Engineer: The target is the NADH:ubiquinone oxidoreductase intermediate-associated protein 30 domain-containing protein from Pseudomonadota.

Target sequence: MWTKALILTATQTLLLGGVMATAEPFETFETAPETRWSYVADTVMGGVSTGNVQFIREGQTTFARLEGTVSTENNGGFIQFRRALPDAADADAQGLRLRVRGNGQTYFVHLRTTGTRLPWQYYQARFETSGEWREIRIPFAAFERSGRLLRKTVRSEALTSVGIVAYGRDHSAQVDVSEIAFY

Starting binder: QSFSEKLEELIELLEQMVNYLSRVINAMENSSPDDPQAKALKEMFSLEELKAMKEELKEKIEDLKQ

Predicted starting complex, target first:
Amino acid sequence: MWTKALILTATQTLLLGGVMATAEPFETFETAPETRWSYVADTVMGGVSTGNVQFIREGQTTFARLEGTVSTENNGGFIQFRRALPDAADADAQGLRLRVRGNGQTYFVHLRTTGTRLPWQYYQARFETSGEWREIRIPFAAFERSGRLLRKTVRSEALTSVGIVAYGRDHSAQVDVSEIAFY
Amino acid sequence: QSFSEKLEELIELLEQMVNYLSRVINAMENSSPDDPQAKALKEMFSLEELKAMKEELKEKIEDLKQ
């Protein structure tokens, strides 16, 4: 009798283990996110955009808020916040999962790799926002290289940093991110 | 568009890239030690590699102007 119960328990554990093997977020903004994330704006290249990143707790949700005014003047056009990925993703990771909300504007994820060594080198994918939290999934295959000298596709094990970017046009930016994970 | 006009456009593009690299290098070298933007730039880029690329681009520009 207890031998059959052990088999069923092991089977249920394997099934729950399989479901629980869904990627944990590497970022939840719960603990000292300001030690990992940096705000960077086009002022580093002579642009005039303004903004900041704030780390906020609302109830049980912790998140980052990127907000500001993006201006394309002086060959600029971005504000962002980004962090290093000192432990790159497993080679079999398929993409990024994020929880986001915002002001209805389009925003971007930028990825850098061991092959992106110059300021104009990155991989980019866009996402839409609304006033409601939603989960988005962006496969690595959907990221577009910034130039033809880069590998066509992102290699997950070569990732070195991730950024959330308001980019490419004059607009008012407000985007919140509460979770980032590989999947 | 003439060859001469295409050549001028290429030179202008390369000069913009040199200016961009110069601004990033300056931010990395001349910001306060605690500047979060400077820290981010140092995590993303190698100062030595940016300086080497800047010199390569400057040499290319000189060659094209001869």
């Amino acid at each position: 009798m207890w031998t059959k119960a052990l088999i069923l328990t092991a089977t249920q554990t394997l099934l729950l283990g399989g479901v629980m093997a869904t990627a944990e977020p590497f970022e939840t903004f719960e603990t000292a996110p300001e030690t990992r994330w940096s705000y960077v704006a086009d002022t580093v290249m002579g642009g005039v955009s303004t903004g900041n990143v704030q780390f906020i707790r609302e109830g049980q949700t912790t998140f980052a808020r990127l907000e500001g005014t993006v201006s394309t003047e002086n060959n600029g056009g971005f504000i962002q916040f980004r962090r290093a990925l000192p432990d790159a993703a497993d080679a079999d990771a398929q993409g990024l999962r994020l929880r986001v909300r915002g002001n209805g504007q389009t925003y971007f994820v930028h990825l850098r790799t061991t092959g992106t060594r110059l300021p104009w080198q990155y991989y980019q994918a866009r996402f839409e926002t609304s006033g409601e939290w939603r989960e988005i999934r962006i496969p690595f295959a959907a990221f577009e290289r910034s130039g033809r000298l880069l590998r066509k596709t992102v290699r997950s094990e070569a990732l070195t940093s991730v950024g959330i970017v308001a980019y490419g046009r004059d607009h008012s930016a407000q985007v919140d991110v509460s979770e980032i994970a590989f999947y | 568009q003439s060859f001469s006009e295409k050549l001028e456009e290429l030179i202008e593009l390369l000069e913009q890239m040199v200016n961009y690299l110069s601004r990033v290098i300056n931010a990395m070298e001349n910001s306060s030690p605690d500047d979060p933007q400077a820290k981010a730039l140092k995590e993303m880029f190698s100062l030595e590699e940016l300086k080497a690329m800047k010199e390569e681009l400057k040499e290319k520009i000189e060659d094209l102007k001869q």

Analyst: All structures here, and all verdicts on whether binding rises, falls or holds, are computed rather than measured.

Engineer: Does the binder bind better with Tyr20 to Leu and Ala40 to Arg?

Analyst: No, it is predicted to bind far worse, so the starting binder remains the working design. In helix 1, Tyr20 rests against the target's Met45, Pro119 and Trp120, while Ala40 in helix 2 grazes the target's Ser38 and Val40. The edited binder has no reliable placement, and neither edit can be blamed individually.

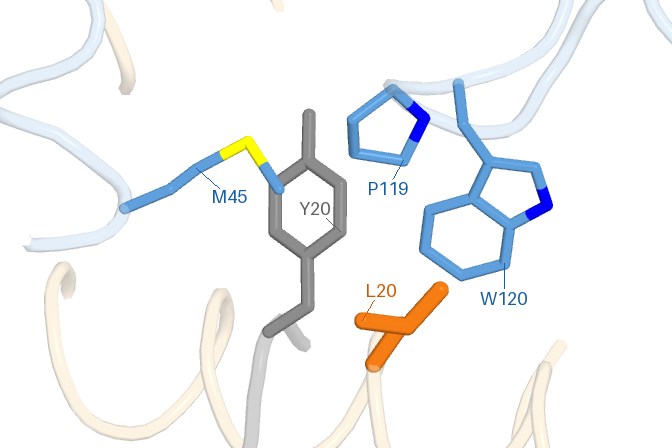
Tyr20 to Leu near target Met45, Pro119 and Trp120, with the old side chain gray, the new one orange and target residues blue. These views use one predicted model apiece and draw its polar contacts as dashes; the text follows the consensus of the predictions, so the two can differ.

Engineer: Does Gln37 to Ile, in helix 2, compromise recognition?

Analyst: Yes, predicted recognition suffers badly, and the edit is dropped. Gln37 lies against the target's Val40 and Val44 and hydrogen-bonds to its Ala41 backbone. Ile only brushes target Tyr39 and Val44, perhaps because a shorter side chain branching near the backbone fits poorly.

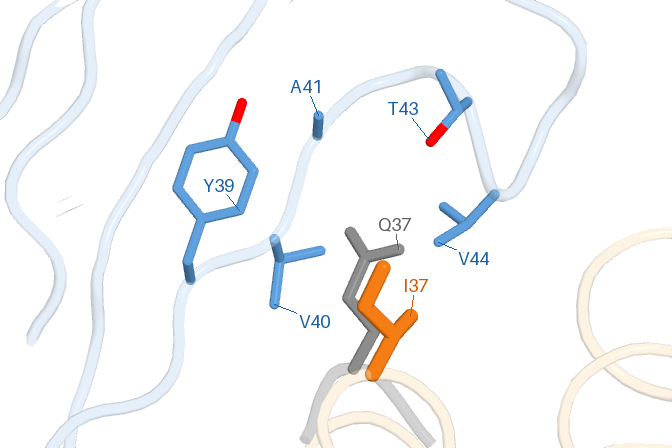
Gln37 to Ile beside target Tyr39, Val40, Ala41 and Val44.

Engineer: Is Gln37 to Glu an upgrade over the working design?

Analyst: No, it's a predicted downgrade, so Gln stays. Glu keeps the same valine contacts and backbone hydrogen bond on the target, so the contacts don't explain the loss.

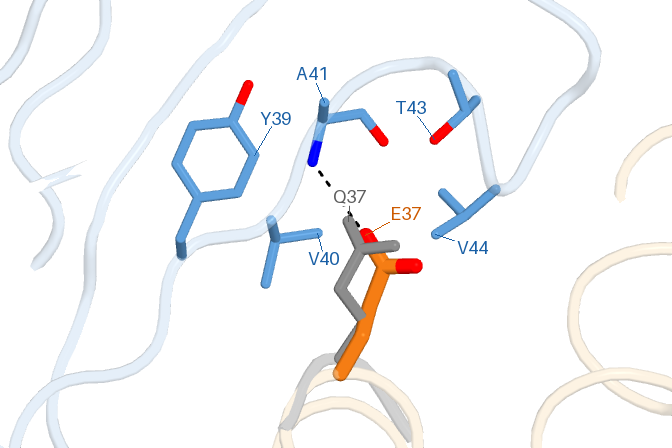
Gln37 to Glu beside target Val40, Ala41 and Val44.

Engineer: Is binding better with Phe45 to Met, in the loop after helix 2?

Analyst: No, modelled binding is worse, and Phe stays. Its ring meets the target's Arg112, Arg117, Leu118 and Pro119. Met loses both arginines, although binder Leu50 gains contact with Leu118. A flat aromatic face probably suits arginine neighbours better than a flexible chain does.

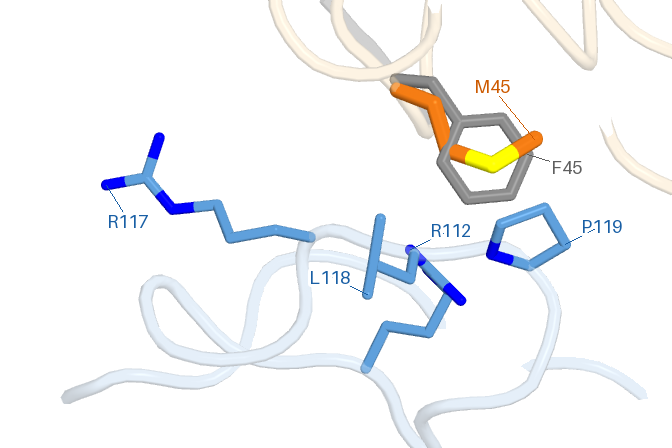
Phe45 to Met among target Arg112, Arg117, Leu118 and Pro119.

Engineer: Does Arg23 to His, in helix 1, hurt recognition?

Analyst: No, predicted recognition improves, and His23 joins the working design. Both side chains touch the target's Met45 and Gly46, but binder Val24 now forms a backbone-to-backbone hydrogen bond with target Val44. The more compact His may let the helix settle closer.

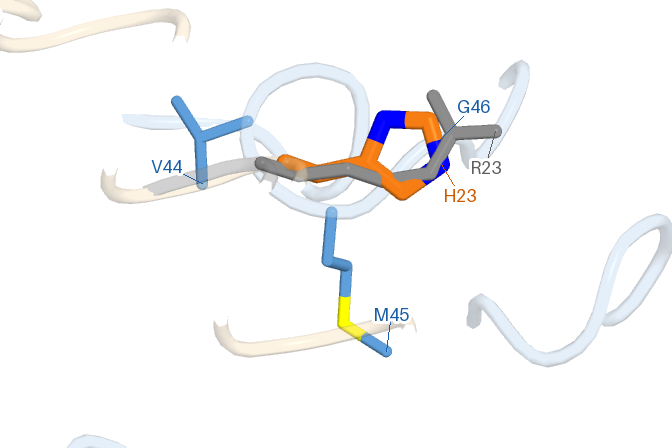
Arg23 to His beside target Val44, Met45 and Gly46.

Engineer: Is Tyr20 to Trp an upgrade?

Analyst: Yes, it's a computed upgrade and is carried forward. In the working design, Tyr touches the target's Met45 and Pro119. Trp keeps Met45, trades Pro119 for Trp120 and Asn75, and hydrogen-bonds to the Asn75 backbone. Binder Gln16 also gains a hydrogen bond to Asn75. The larger ring seems to span this patch well, and its NH offers a donor.

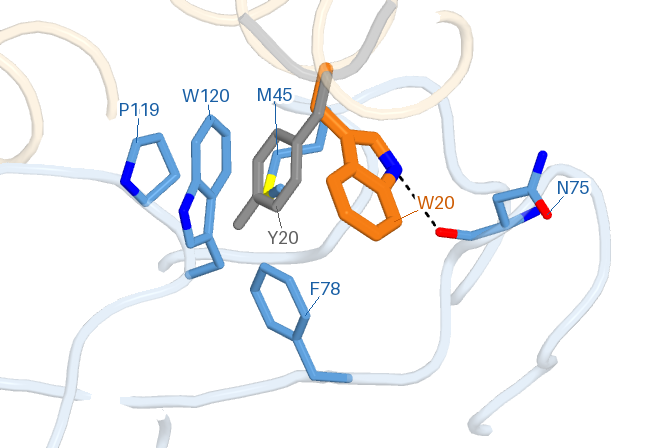
Tyr20 to Trp among target Met45, Asn75, Pro119 and Trp120.

Engineer: Does Leu21 to Asp, also in helix 1, give better binding?

Analyst: No, binding is expected to be worse, so Leu stays. Leu sits against the target's Pro119 and Trp120. Asp retains only Trp120, while binder Val24 and Leu50 pick up Pro119. A carboxylate probably pays to shed water against these nonpolar rings.

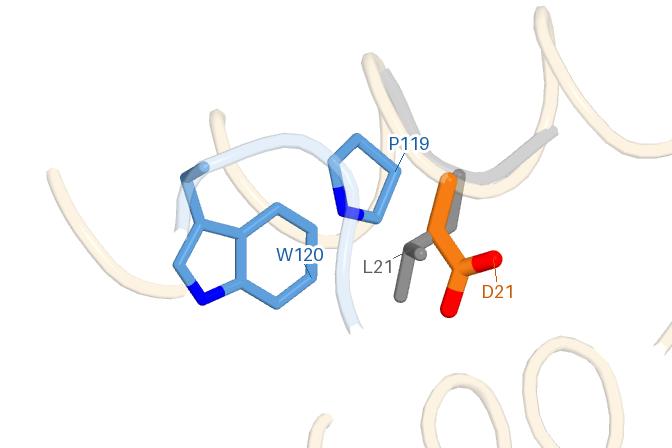
Leu21 to Asp beside target Pro119 and Trp120.

Engineer: Do Leu41 to Phe and Phe45 to Tyr together compromise recognition?

Analyst: Yes, severely in the prediction, and both are discarded. Leu41 in helix 2 covers the target's Val44, and Phe45 meets the target's Arg112 and its Arg117 to Pro119 loop. The variant has no dependable bound arrangement. Both edits add bulk, but their effects can't be separated.

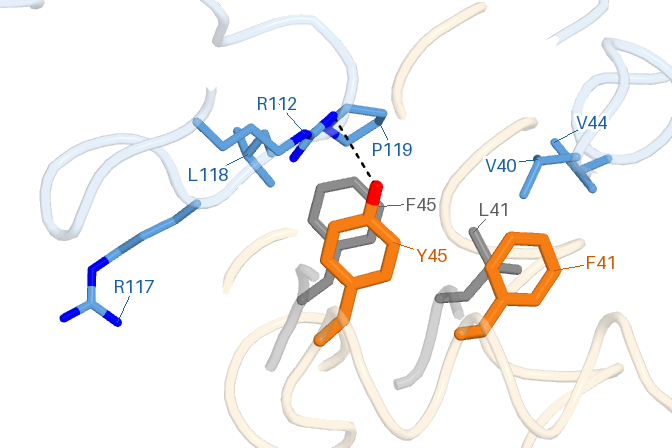
Leu41 to Phe and Phe45 to Tyr near target Val44, Arg112, Arg117, Leu118 and Pro119.

Engineer: Is Trp20 to Ile a step up?

Analyst: No, it's a predicted sideways move, and Trp stays. Ile gives up the target's Asn75, hydrogen bond included, but keeps Met45 and Trp120 and regains Pro119. Nonpolar contact apparently compensates, so neither an aromatic ring nor that bond looks essential.

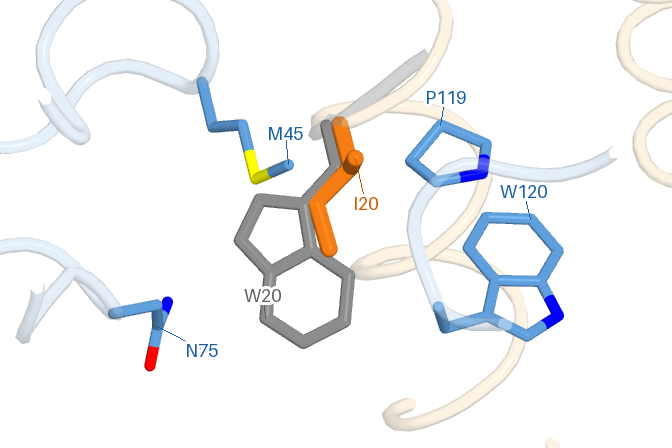
Trp20 to Ile among target Met45, Asn75, Pro119 and Trp120.

Engineer: Is binding better with Gln37 to Tyr and Met44 to Gln?

Analyst: No, it is computed to be far worse, and neither is kept. Gln37 ordinarily engages the target's Val40, Ala41 and Val44, while Met44 in helix 2 leans on the target's Arg82 and Arg112. The new complex is too uncertain to read contacts from, and the pair doesn't reveal either edit's share.

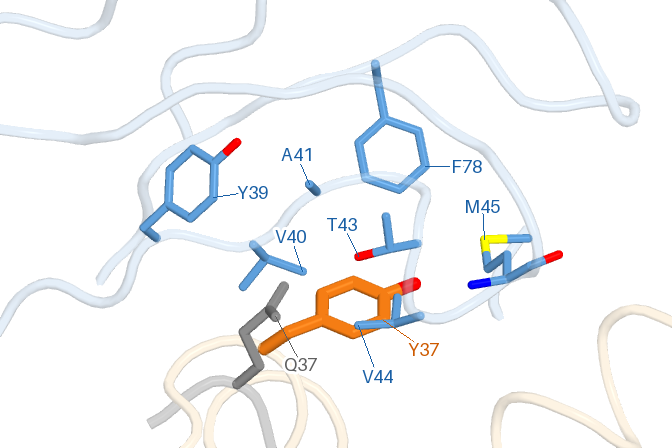
Gln37 to Tyr, with the variant laid onto the earlier design's pose, near target Val40, Ala41 and Val44.

Engineer: Do Met17 to Arg and Met53 to Val impair recognition?

Analyst: No, modelled recognition improves, and both enter the working design. Position 17 in helix 1 still touches the target's Trp120, and position 53 in helix 3 still touches its Leu118. Binder Glu49 now nestles against target Arg117, its salt-bridge partner. Arg may favor the tryptophan ring, or the smaller Val may let helix 3 approach, but neither edit is isolated.

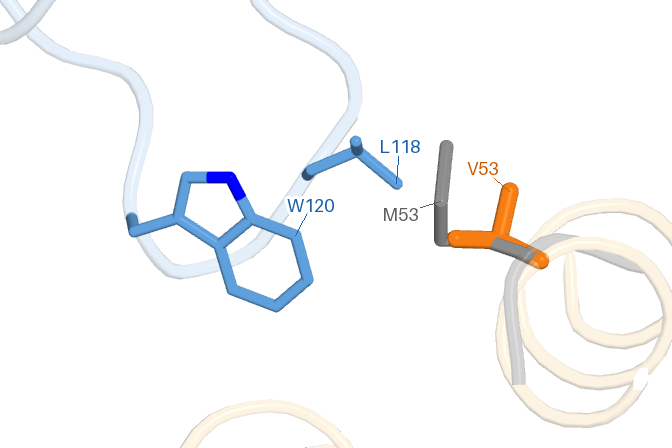
Met53 to Val near target Leu118 and Trp120.

Engineer: Is Val53 to Leu an upgrade?

Analyst: No, it's an expected downgrade, so Val stays. Leu keeps the target's Leu118 and also reaches Trp120, but binder Glu49 loses its snug fit against target Arg117. The extra length may nudge helix 3 away, costing more than the added contact returns.

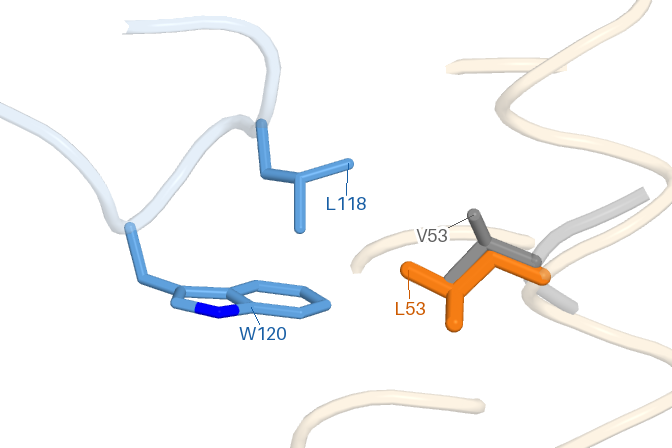
Val53 to Leu near target Leu118 and Trp120.

Engineer: Does Gln37 to Tyr alone make binding better?

Analyst: No, predicted binding is far worse, and Gln stays. Tyr touches the target's Ser38 and Val40, losing Val44 and the Ala41 hydrogen bond. Binder Trp20 leaves target Asn75 for Val44, Phe78 and Pro119, and binder Val24 loses its backbone hydrogen bond. The bulky ring appears to shift the whole binder.

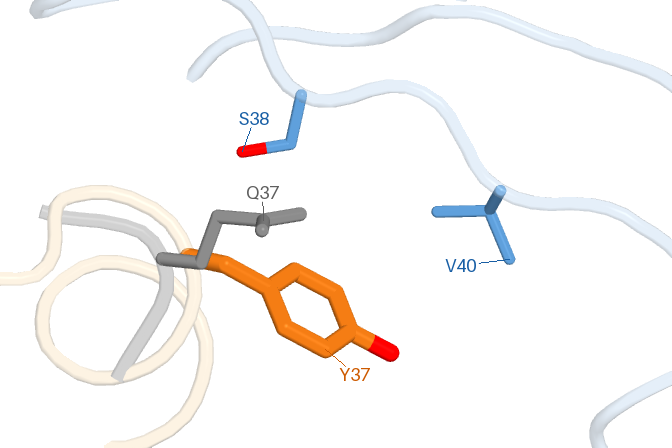
Gln37 to Tyr, with the old binder laid onto the new pose, beside target Ser38 and Val40.

Engineer: Does Gln37 to Met compromise recognition?

Analyst: No, computed recognition is about the same, and the working design is unchanged. Met lacks the hydrogen bond to target Ala41 but keeps Val40 and Val44 and adds Tyr39. Set beside Ile and Tyr, this suggests that a slender, flexible shape matters more than the bond.

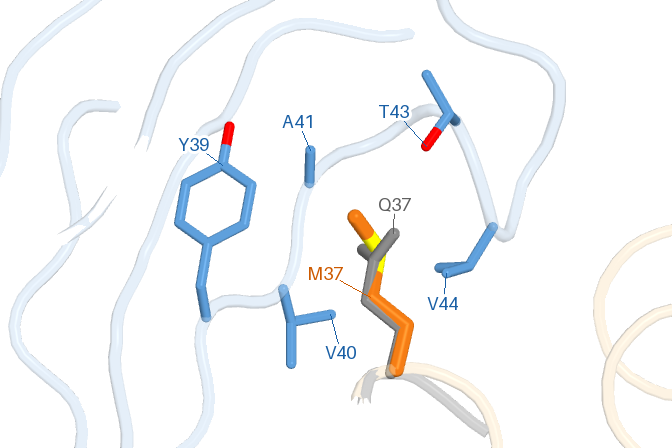
Gln37 to Met beside target Tyr39, Val40, Ala41 and Val44.

Engineer: Is Gln37 to Glu an upgrade on the current working design?

Analyst: No, it's a sideways move in the prediction, so Gln remains. Glu again preserves the contacts with target Val40 and Val44 and the Ala41 hydrogen bond. Its earlier penalty may depend on the rest of the binder, though the contacts don't show how.

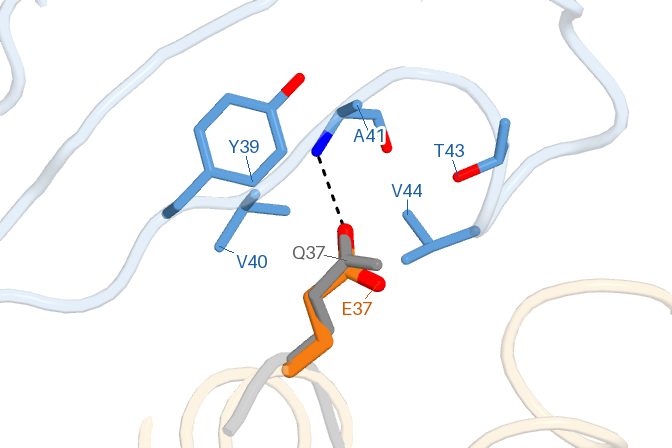
Gln37 to Glu next to target Val40, Ala41 and Val44.

Engineer: Does the binder bind better with Leu50 to Phe, in helix 3?

Analyst: No, it is modelled to bind far worse, and Leu stays. Leu only skims the target's Arg117, Leu118 and Pro119. Phe presses against Leu118 and Pro119, but binder Phe45 loses Leu118, and binder Trp20 loses contact with target Asn75. The ring probably crowds out more useful interactions.

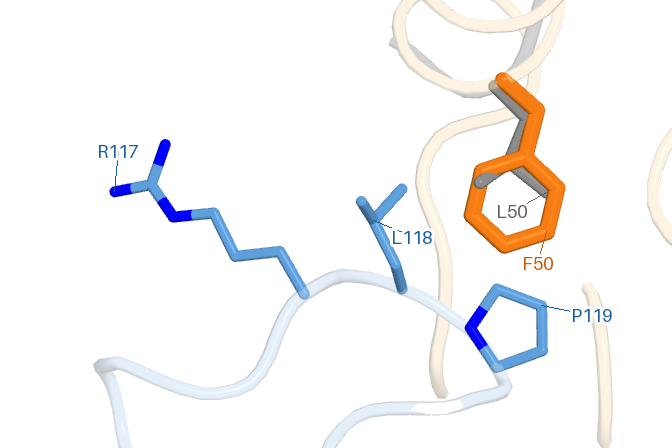
Leu50 to Phe beside target Arg117, Leu118 and Pro119.

Engineer: Which design is best overall?

Analyst: The one carrying Met17 to Arg, Tyr20 to Trp, Arg23 to His and Met53 to Val. It is predicted to bind far better than the starting binder, with a confidently modelled interface.

Final binder: QSFSEKLEELIELLEQRVNWLSHVINAMENSSPDDPQAKALKEMFSLEELKAVKEELKEKIEDLKQ

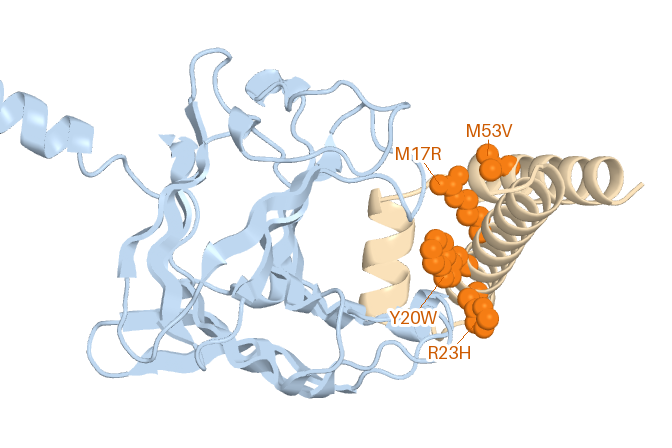
The whole final complex, with the target pale blue, the binder pale orange and side chains that differ from the start as orange spheres.

Engineer: What does this target want from a binder?

Analyst: The predictions favor close nonpolar contact with two target patches, Val40 to Gly46 and Arg117 to Trp120, supported by polar contacts. On binder helix 1, they favor Trp or Ile at 20, nonpolar Leu at 21, and His at 23, which comes with a backbone hydrogen bond from Val24. Position 37 suits a long, slender side chain such as Gln or Met, with Glu tolerated in the later design. Position 45 prefers Phe beside the target's arginines.

On helix 3, modestly sized Leu50 and Val53 are favored, with Glu49 pairing with target Arg117. Binder Arg17 is supported only in combination with Val53, and binder Leu41 and Met44 make contacts but are never edited alone.

The predictions argue against Asp at 21, Ile or Tyr at 37, Met at 45, and extra bulk at 50 or 53, where gaining a local contact comes with losing others across the interface.